# Fitting a nanobody to the helices of a DUF3077 protein

How do you grip a surface that is both acidic and greasy? Our target, a DUF3077 domain-containing protein from Gammaproteobacteria, offers a mostly helical site where carboxylates lie beside hydrophobic side chains. A binder has to cover the hydrocarbon while finding partners for any charges it takes out of water.

Here is the target: MNAQLAMKTQTTISLYGQLGNHAVVRLPGRRHPGLIVQSDTVAGFIAQLQEAQVSLRSGRTQRAEAEMALLIEVLQDWYAQIEGRLADAGEAMG

And here is our starting nanobody: QVKLEESGGGLVQAGGSLRLSCAASGRTVSRLIMGWFRQTPGKERELVAAIWSGGSYTHYADSVKGRFTISRDNAKSTVYLQMNSLKPEDTAVYYCAAGKDLNDYRYWGPGTQVTVSS

Here is the predicted structure of the unmutated complex.
Amino acid sequence: MNAQLAMKTQTTISLYGQLGNHAVVRLPGRRHPGLIVQSDTVAGFIAQLQEAQVSLRSGRTQRAEAEMALLIEVLQDWYAQIEGRLADAGEAMG
Amino acid sequence: QVKLEESGGGLVQAGGSLRLSCAASGRTVSRLIMGWFRQTPGKERELVAAIWSGGSYTHYADSVKGRFTISRDNAKSTVYLQMNSLKPEDTAVYYCAAGKDLNDYRYWGPGTQVTVSS
Repeated sequence: MNAQLAMKTQTTISLYGQLGNHAVVRLPGRRHPGLIVQSDTVAGFIAQLQEAQVSLRSGRTQRAEAEMALLIEVLQDWYAQIEGRLADAGEAMG
Repeated sequence: QVKLEESGGGLVQAGGSLRLSCAASGRTVSRLIMGWFRQTPGKERELVAAIWSGGSYTHYADSVKGRFTISRDNAKSTVYLQMNSLKPEDTAVYYCAAGKDLNDYRYWGPGTQVTVSS
């Protein structure tokens, strides 16, 4: 049977730290760690960027900058969490 | 830091309406996602509605779509929840929250009781 037709497979992955709204992982065979996030979080980031686009189109440049900065801050926080959890496990980032 | 304070809760008959307000003070919240949550005893807190920074994008729980409307006034640092066609099952403590995404609400108000009688 073609695995593509099954559309679902199972595998073992490494998890780092406690599970929460997102998970720090390392997939089998991958050098760099990864991040699992919920789909509604991704949809929400899309909405936040769309709000920034609305702000730009209405001439509210400072507001658009602040809206984009929020996403940068989130990604910076997530990257720091990945680094910290790998360090706690005694592993390198890649 | 951000301080959130709800108002507008109370007792209302089924079919009635209430408008909740949430005033934010401290740091500006204009770029944050604002949301309304509710909780009944013995149950987990549930998202009712969320509104993104400019008010152009919103999200509603299926149970309230068409009856509840979230809005925000960034000049007043206030978010609102207009609740129409209220049902007894809407009875809960309603919390205002602010955060970076739908699953990361860092700031919470103390809550306001809404009771819908038959």

Numbering runs sequentially along each chain, with no antibody scheme. All structures and binding effects here are computed rather than measured. Each step mutates the best design so far, which we call the template.

## CDR1 and the CDR2 turn

We begin with R31S. The binder's Arg31 rests against the target's Ala66 and Leu70, forms a salt bridge with Glu73 and makes a backbone hydrogen bond to Gln48. The predicted effect on binding is detrimental. No reliable pose emerges, but serine is plausibly too short to cover that patch.

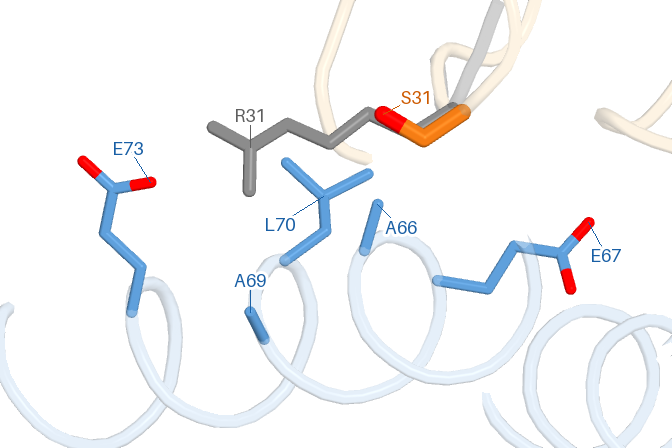
R31S near target Ala66, Leu70 and Glu73, with the old side chain gray, the new one orange and target residues blue. In every panel, a dashed line is a polar contact in that particular model; some don't hold up in repeat predictions, and the text doesn't count them.

Next is G55H, in CDR2, where the glycine's backbone hydrogen-bonds to the target's Glu51. Modelled against the target, this variant shows a large loss in affinity. Its placement is uncertain; perhaps the turn needs glycine's small size or unusual backbone angles.

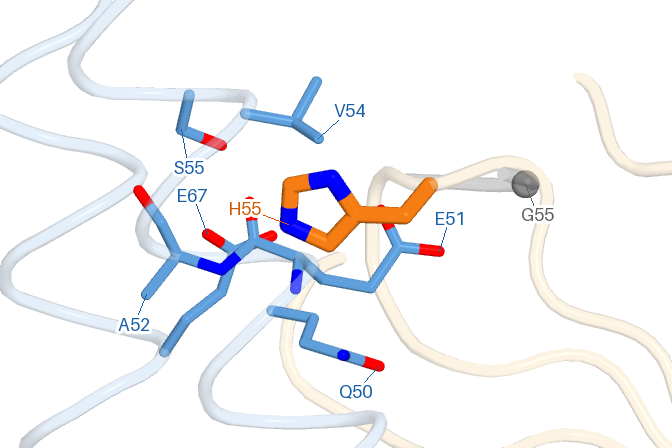
G55H laid onto the template's pose, near target Glu51 and Val54.

Now consider S53P. This serine touches and hydrogen-bonds to the target's Glu67, and makes a backbone bond to Arg63. The mutant is expected to bind far less avidly than the template. We have no dependable pose, though proline removes the hydroxyl and may distort the turn.

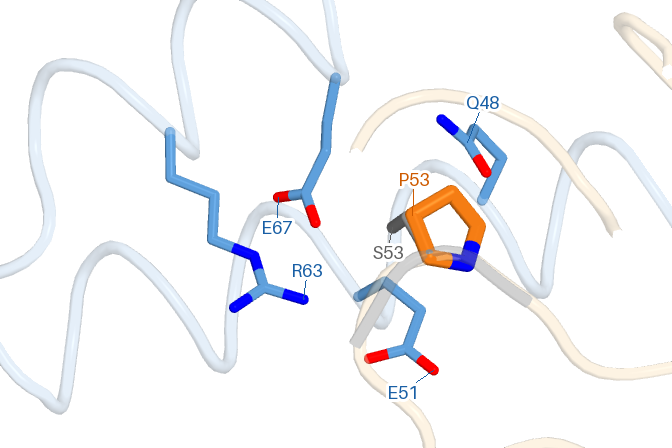
S53P laid onto the template's pose, near target Arg63 and Glu67.

S53H replaces the same serine, with the same partners. The computed effect is strongly detrimental, again without a trustworthy pose. Together, the two mutations suggest that this spot needs a small hydrogen-bonding side chain.

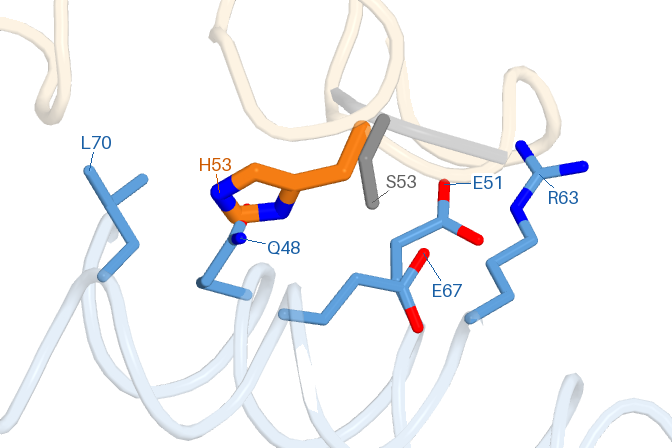
S53H laid onto the template's pose, near target Glu51, Arg63 and Glu67.

## The hydrophobic patches

Over in CDR3, D101W replaces an aspartate that lies against the target's Phe45. For this variant, the prediction is a large loss in affinity. Its contacts cannot be assigned with confidence, but the indole may simply be too big.

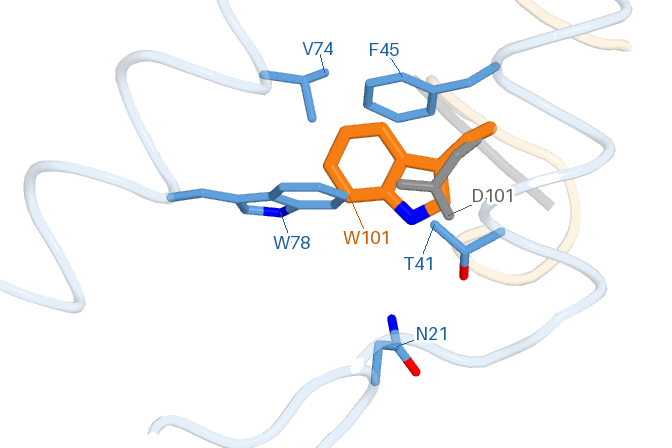
D101W with target Phe45, Val74 and Trp78.

R31L returns to the arginine that spans the target's Gln48, Ala66, Leu70 and Glu73. This binder is predicted to bind more avidly, and it becomes the template. Leu31 settles against the target's Ala66 and Glu67, and the binder's Ser30 gains backbone and side-chain hydrogen bonds to target Arg63, while its Asp101 eases off Phe45. Given the serine result, nonpolar coverage seems able to make up for the lost salt bridge.

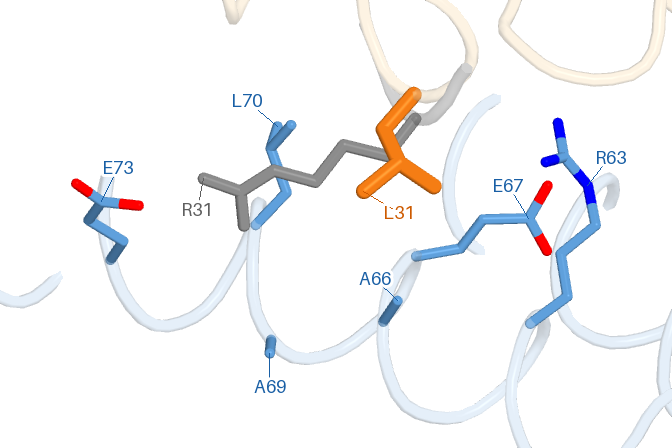
R31L with target Arg63, Ala66, Glu67 and Leu70.

## CDR2 and CDR3 along the helices

G54N changes another glycine whose backbone bonds to the target's Glu51. The modelled effect on binding is strongly detrimental. With no convincing pose, we can only infer that asparagine crowds or reshapes the turn.

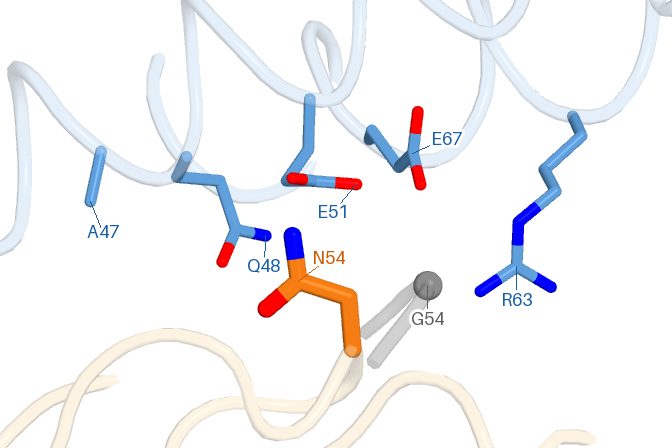
G54N with target Gln48, Glu51 and Arg63.

Now a pair, S56G+K100Y. Ser56 makes a backbone bond to the target's Glu51; Lys100 lies across the target's Leu70 and Val74 and, in this template, pairs with Glu73. The variant shows a loss in computed affinity. Gly56 keeps its bond and Tyr100 keeps the packing, but the salt bridge goes, and the binder's Leu31 and Ser53 lose their packing against Glu67. The missing charge is a reasonable suspect, though neither mutation is tested alone.

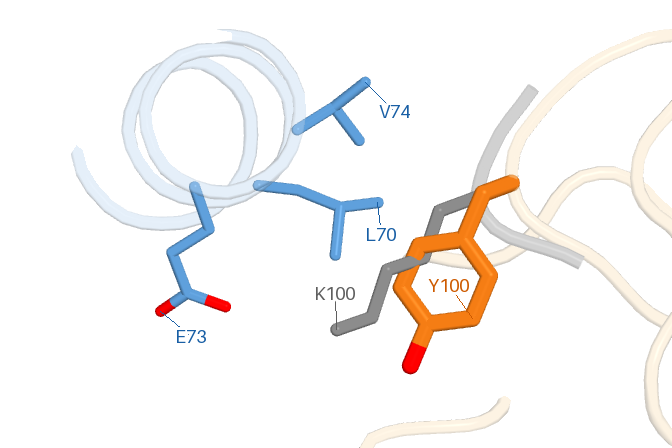
K100Y with target Leu70, Glu73 and Val74.

K100R+D101V changes that same lysine along with the aspartate, which now only grazes the target's Phe45 and Trp78. This binder is expected to bind more avidly than the template, so both mutations go forward. Arg100 still covers Leu70 and Val74 and bridges to both Glu73 and Asp77 on the target, while Val101 meets Phe45 and Val74. The binder's Ser53 and Asn103 give up some packing. Wider charge pairing, a compact hydrophobe or both could explain the gain.

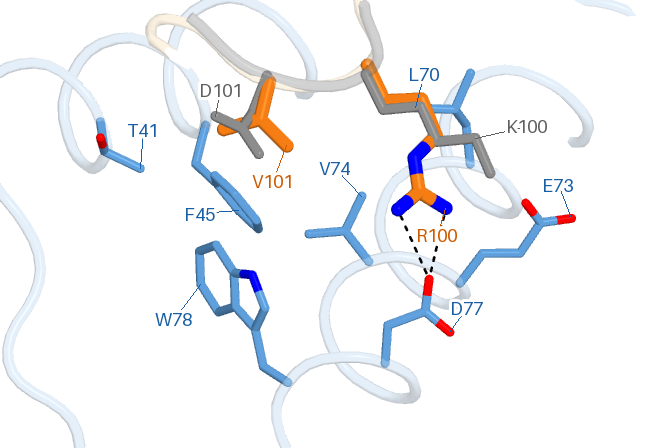
K100R+D101V with target Phe45, Glu73, Val74 and Asp77.

What about W52M? This CDR2 tryptophan covers the target's Gly44, Ala47, Gln48 and Glu51, and hydrogen-bonds to the Gly44 backbone. The predicted effect is about neutral, so the template stays. Methionine loses Gly44 but keeps the other three. New contacts may compensate: the binder's Ile33 and Ser53 reach target Gln48, and its Leu31 reaches Arg63.

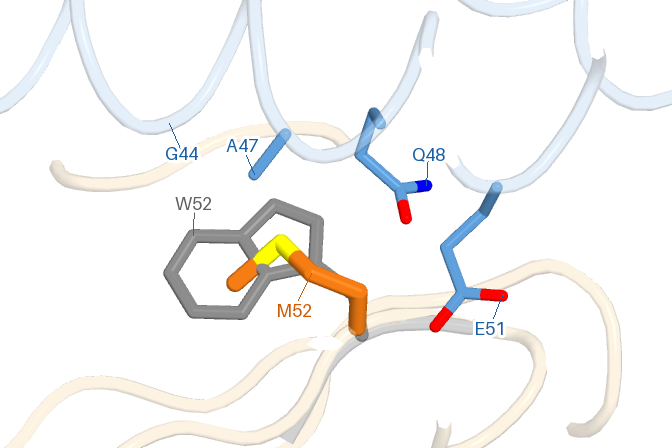
W52M with target Gly44, Ala47, Gln48 and Glu51.

V101P replaces the valine resting on the target's Phe45 and Val74. Modelled against the target, the variant loses affinity. Proline instead touches target Gln48, Leu70 and Leu71, and the binder's Leu102 and Asn103 both let go of Asp40. The loop apparently shifts, at a cost that new packing elsewhere does not repay.

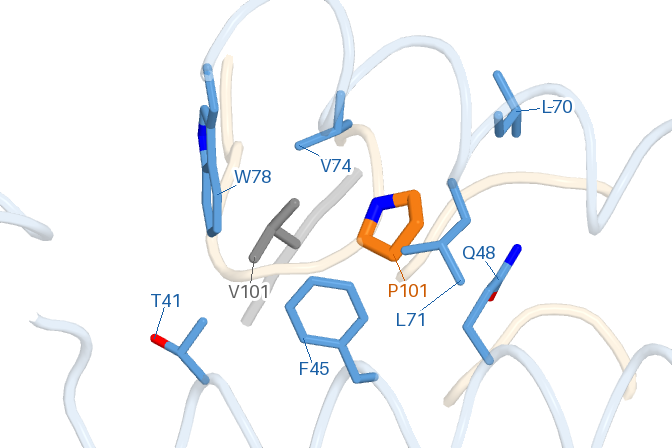
V101P with target Phe45, Gln48, Leu70, Leu71 and Val74.

## Around the target's Arg63 and Asp40

S30Q alters the CDR1 serine that holds the target's Arg63 through both backbone and side chain. The mutant is predicted to bind about as avidly as the template, which we keep. Gln30 retains only the backbone bond, and the binder's Ser53 regains packing against Glu67. The serine's side-chain bond therefore looks dispensable.

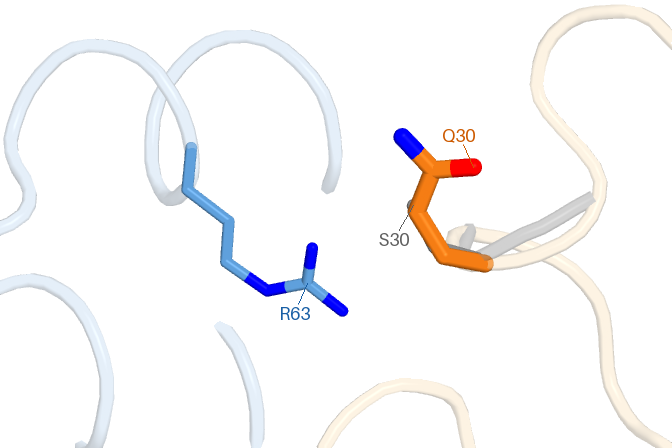
S30Q with target Arg63.

S30D+R100G changes that serine together with the arginine that engages the target's Leu70, Glu73, Val74 and Asp77. The computed effect is strongly detrimental. Asp30 keeps the backbone bond and forms a salt bridge with Arg63, but Gly100 makes no lasting contact. Losing the arginine probably dominates, although this step cannot separate the two.

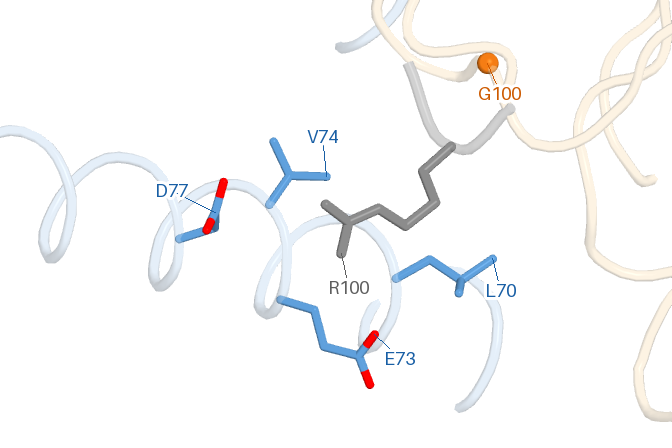
R100G with target Leu70, Glu73, Val74 and Asp77.

L102Y swaps a CDR3 leucine that leans on the target's Asp40. This variant shows a gain in predicted affinity and becomes the template. Tyr102 leans on the same residue, so the contacts do not explain the gain. A broad ring with a polar tip may suit an acidic neighbor better.

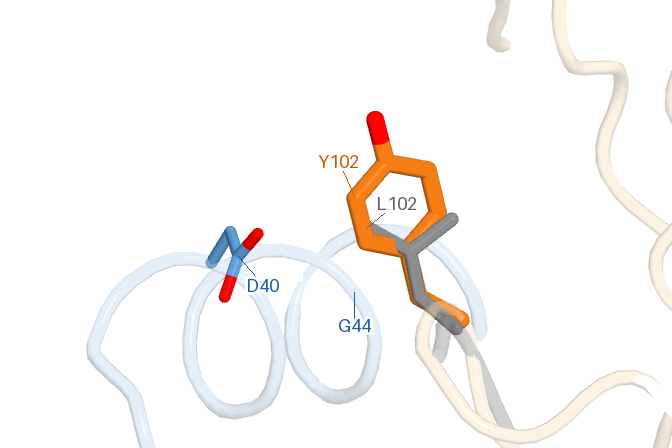
L102Y with target Asp40 and Gly44.

## Around the target's Glu51 and Glu67

W52Q revisits the tryptophan over the target's Gly44, Ala47, Gln48 and Glu51. The mutant is expected to bind far less avidly than the template. Gln52 keeps only Ala47 and Glu51, and the binder's Tyr57 loses its backbone bond to Glu51, although its Arg100 gains one to Gln48. Since methionine is tolerated in an earlier template, nonpolar bulk likely matters more than the bond to Gly44.

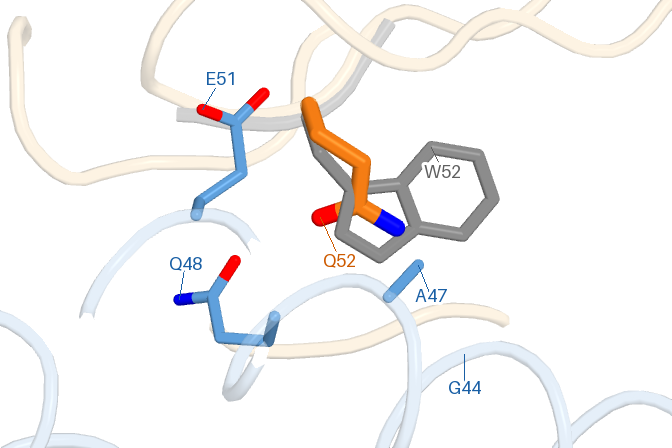
W52Q with target Gly44, Ala47, Gln48 and Glu51.

Take L31W+G54A. Leu31 now touches the target's Ala66, Glu67 and Leu70, and Gly54 has its backbone bond to Glu51. The modelled effect is strongly detrimental. Trp31 sits on target Gln62, Arg63 and Ala66, while Ala54 keeps its bond and presses against Glu51. Elsewhere in the binder, Ser53 and Arg100 gain hydrogen bonds, Ser30 and Tyr57 lose some, and Trp52 slips off Glu51. Added bulk at either position could drive this rearrangement.

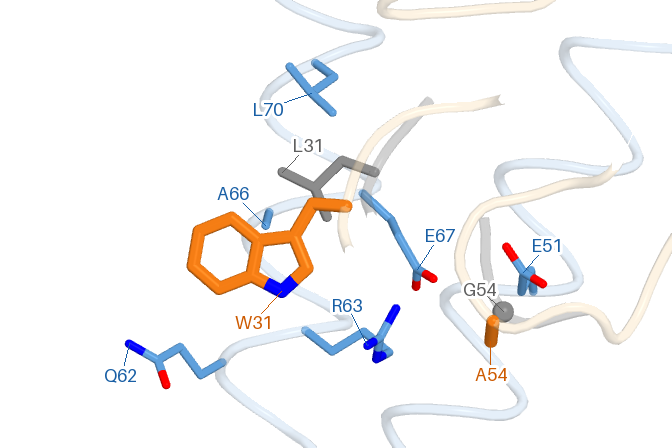
L31W+G54A with target Glu51, Gln62, Arg63 and Ala66.

I33V+S53T changes a CDR1 isoleucine that just brushes the target's Gln48, and the serine bonded to its Arg63 and Glu67. For this variant, the computation gives a loss in affinity. Both new residues keep the old contacts, and the binder's Arg100 adds a backbone bond to Gln48, so the contacts leave the loss unexplained.

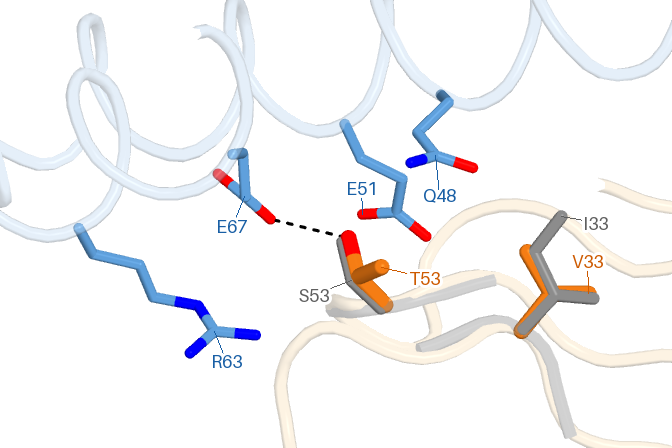
I33V+S53T with target Gln48, Arg63 and Glu67.

## The whole interface

The best design overall is R31L+K100R+D101V+L102Y. It is predicted to bind far better than the start, with a confidently modelled interface.

Here is its sequence: QVKLEESGGGLVQAGGSLRLSCAASGRTVSLLIMGWFRQTPGKERELVAAIWSGGSYTHYADSVKGRFTISRDNAKSTVYLQMNSLKPEDTAVYYCAAGRVYNDYRYWGPGTQVTVSS

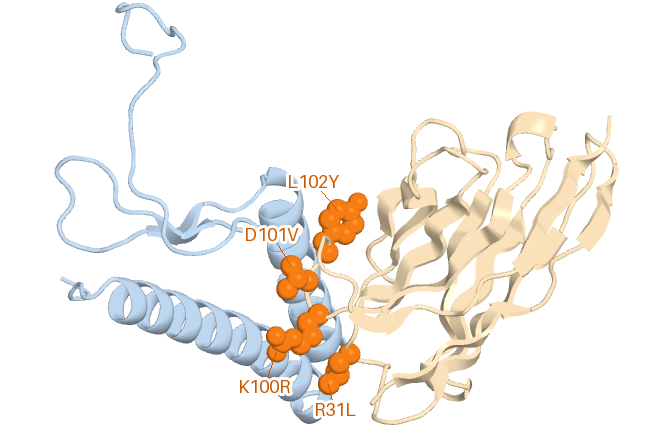
The final complex, with the target pale blue, the binder pale orange and side chains that differ from the start as orange spheres.

So what does this target want? In the binder's CDR3, the predictions favor arginine at 100 together with valine at 101: a long cation crossing the target's Leu70 and Val74 to reach Glu73 and Asp77, and a compact hydrophobe against Phe45, Val74 and Trp78. They prefer tyrosine to leucine at 102, with Asn103 and Asp104 supplying hydrogen bonds nearby. In CDR1 they favor a medium-sized hydrophobe at 31, while position 30 accepts serine or glutamine.

In CDR2, they favor tryptophan or methionine at 52, serine at 53 facing the target's Glu67, and glycines at 54 and 55, in a turn that offers its backbone to Glu51. They argue against larger residues in that turn, glutamine at 52, serine at 31, tryptophan or proline at 101 and, less certainly, giving up the positive charge at 100.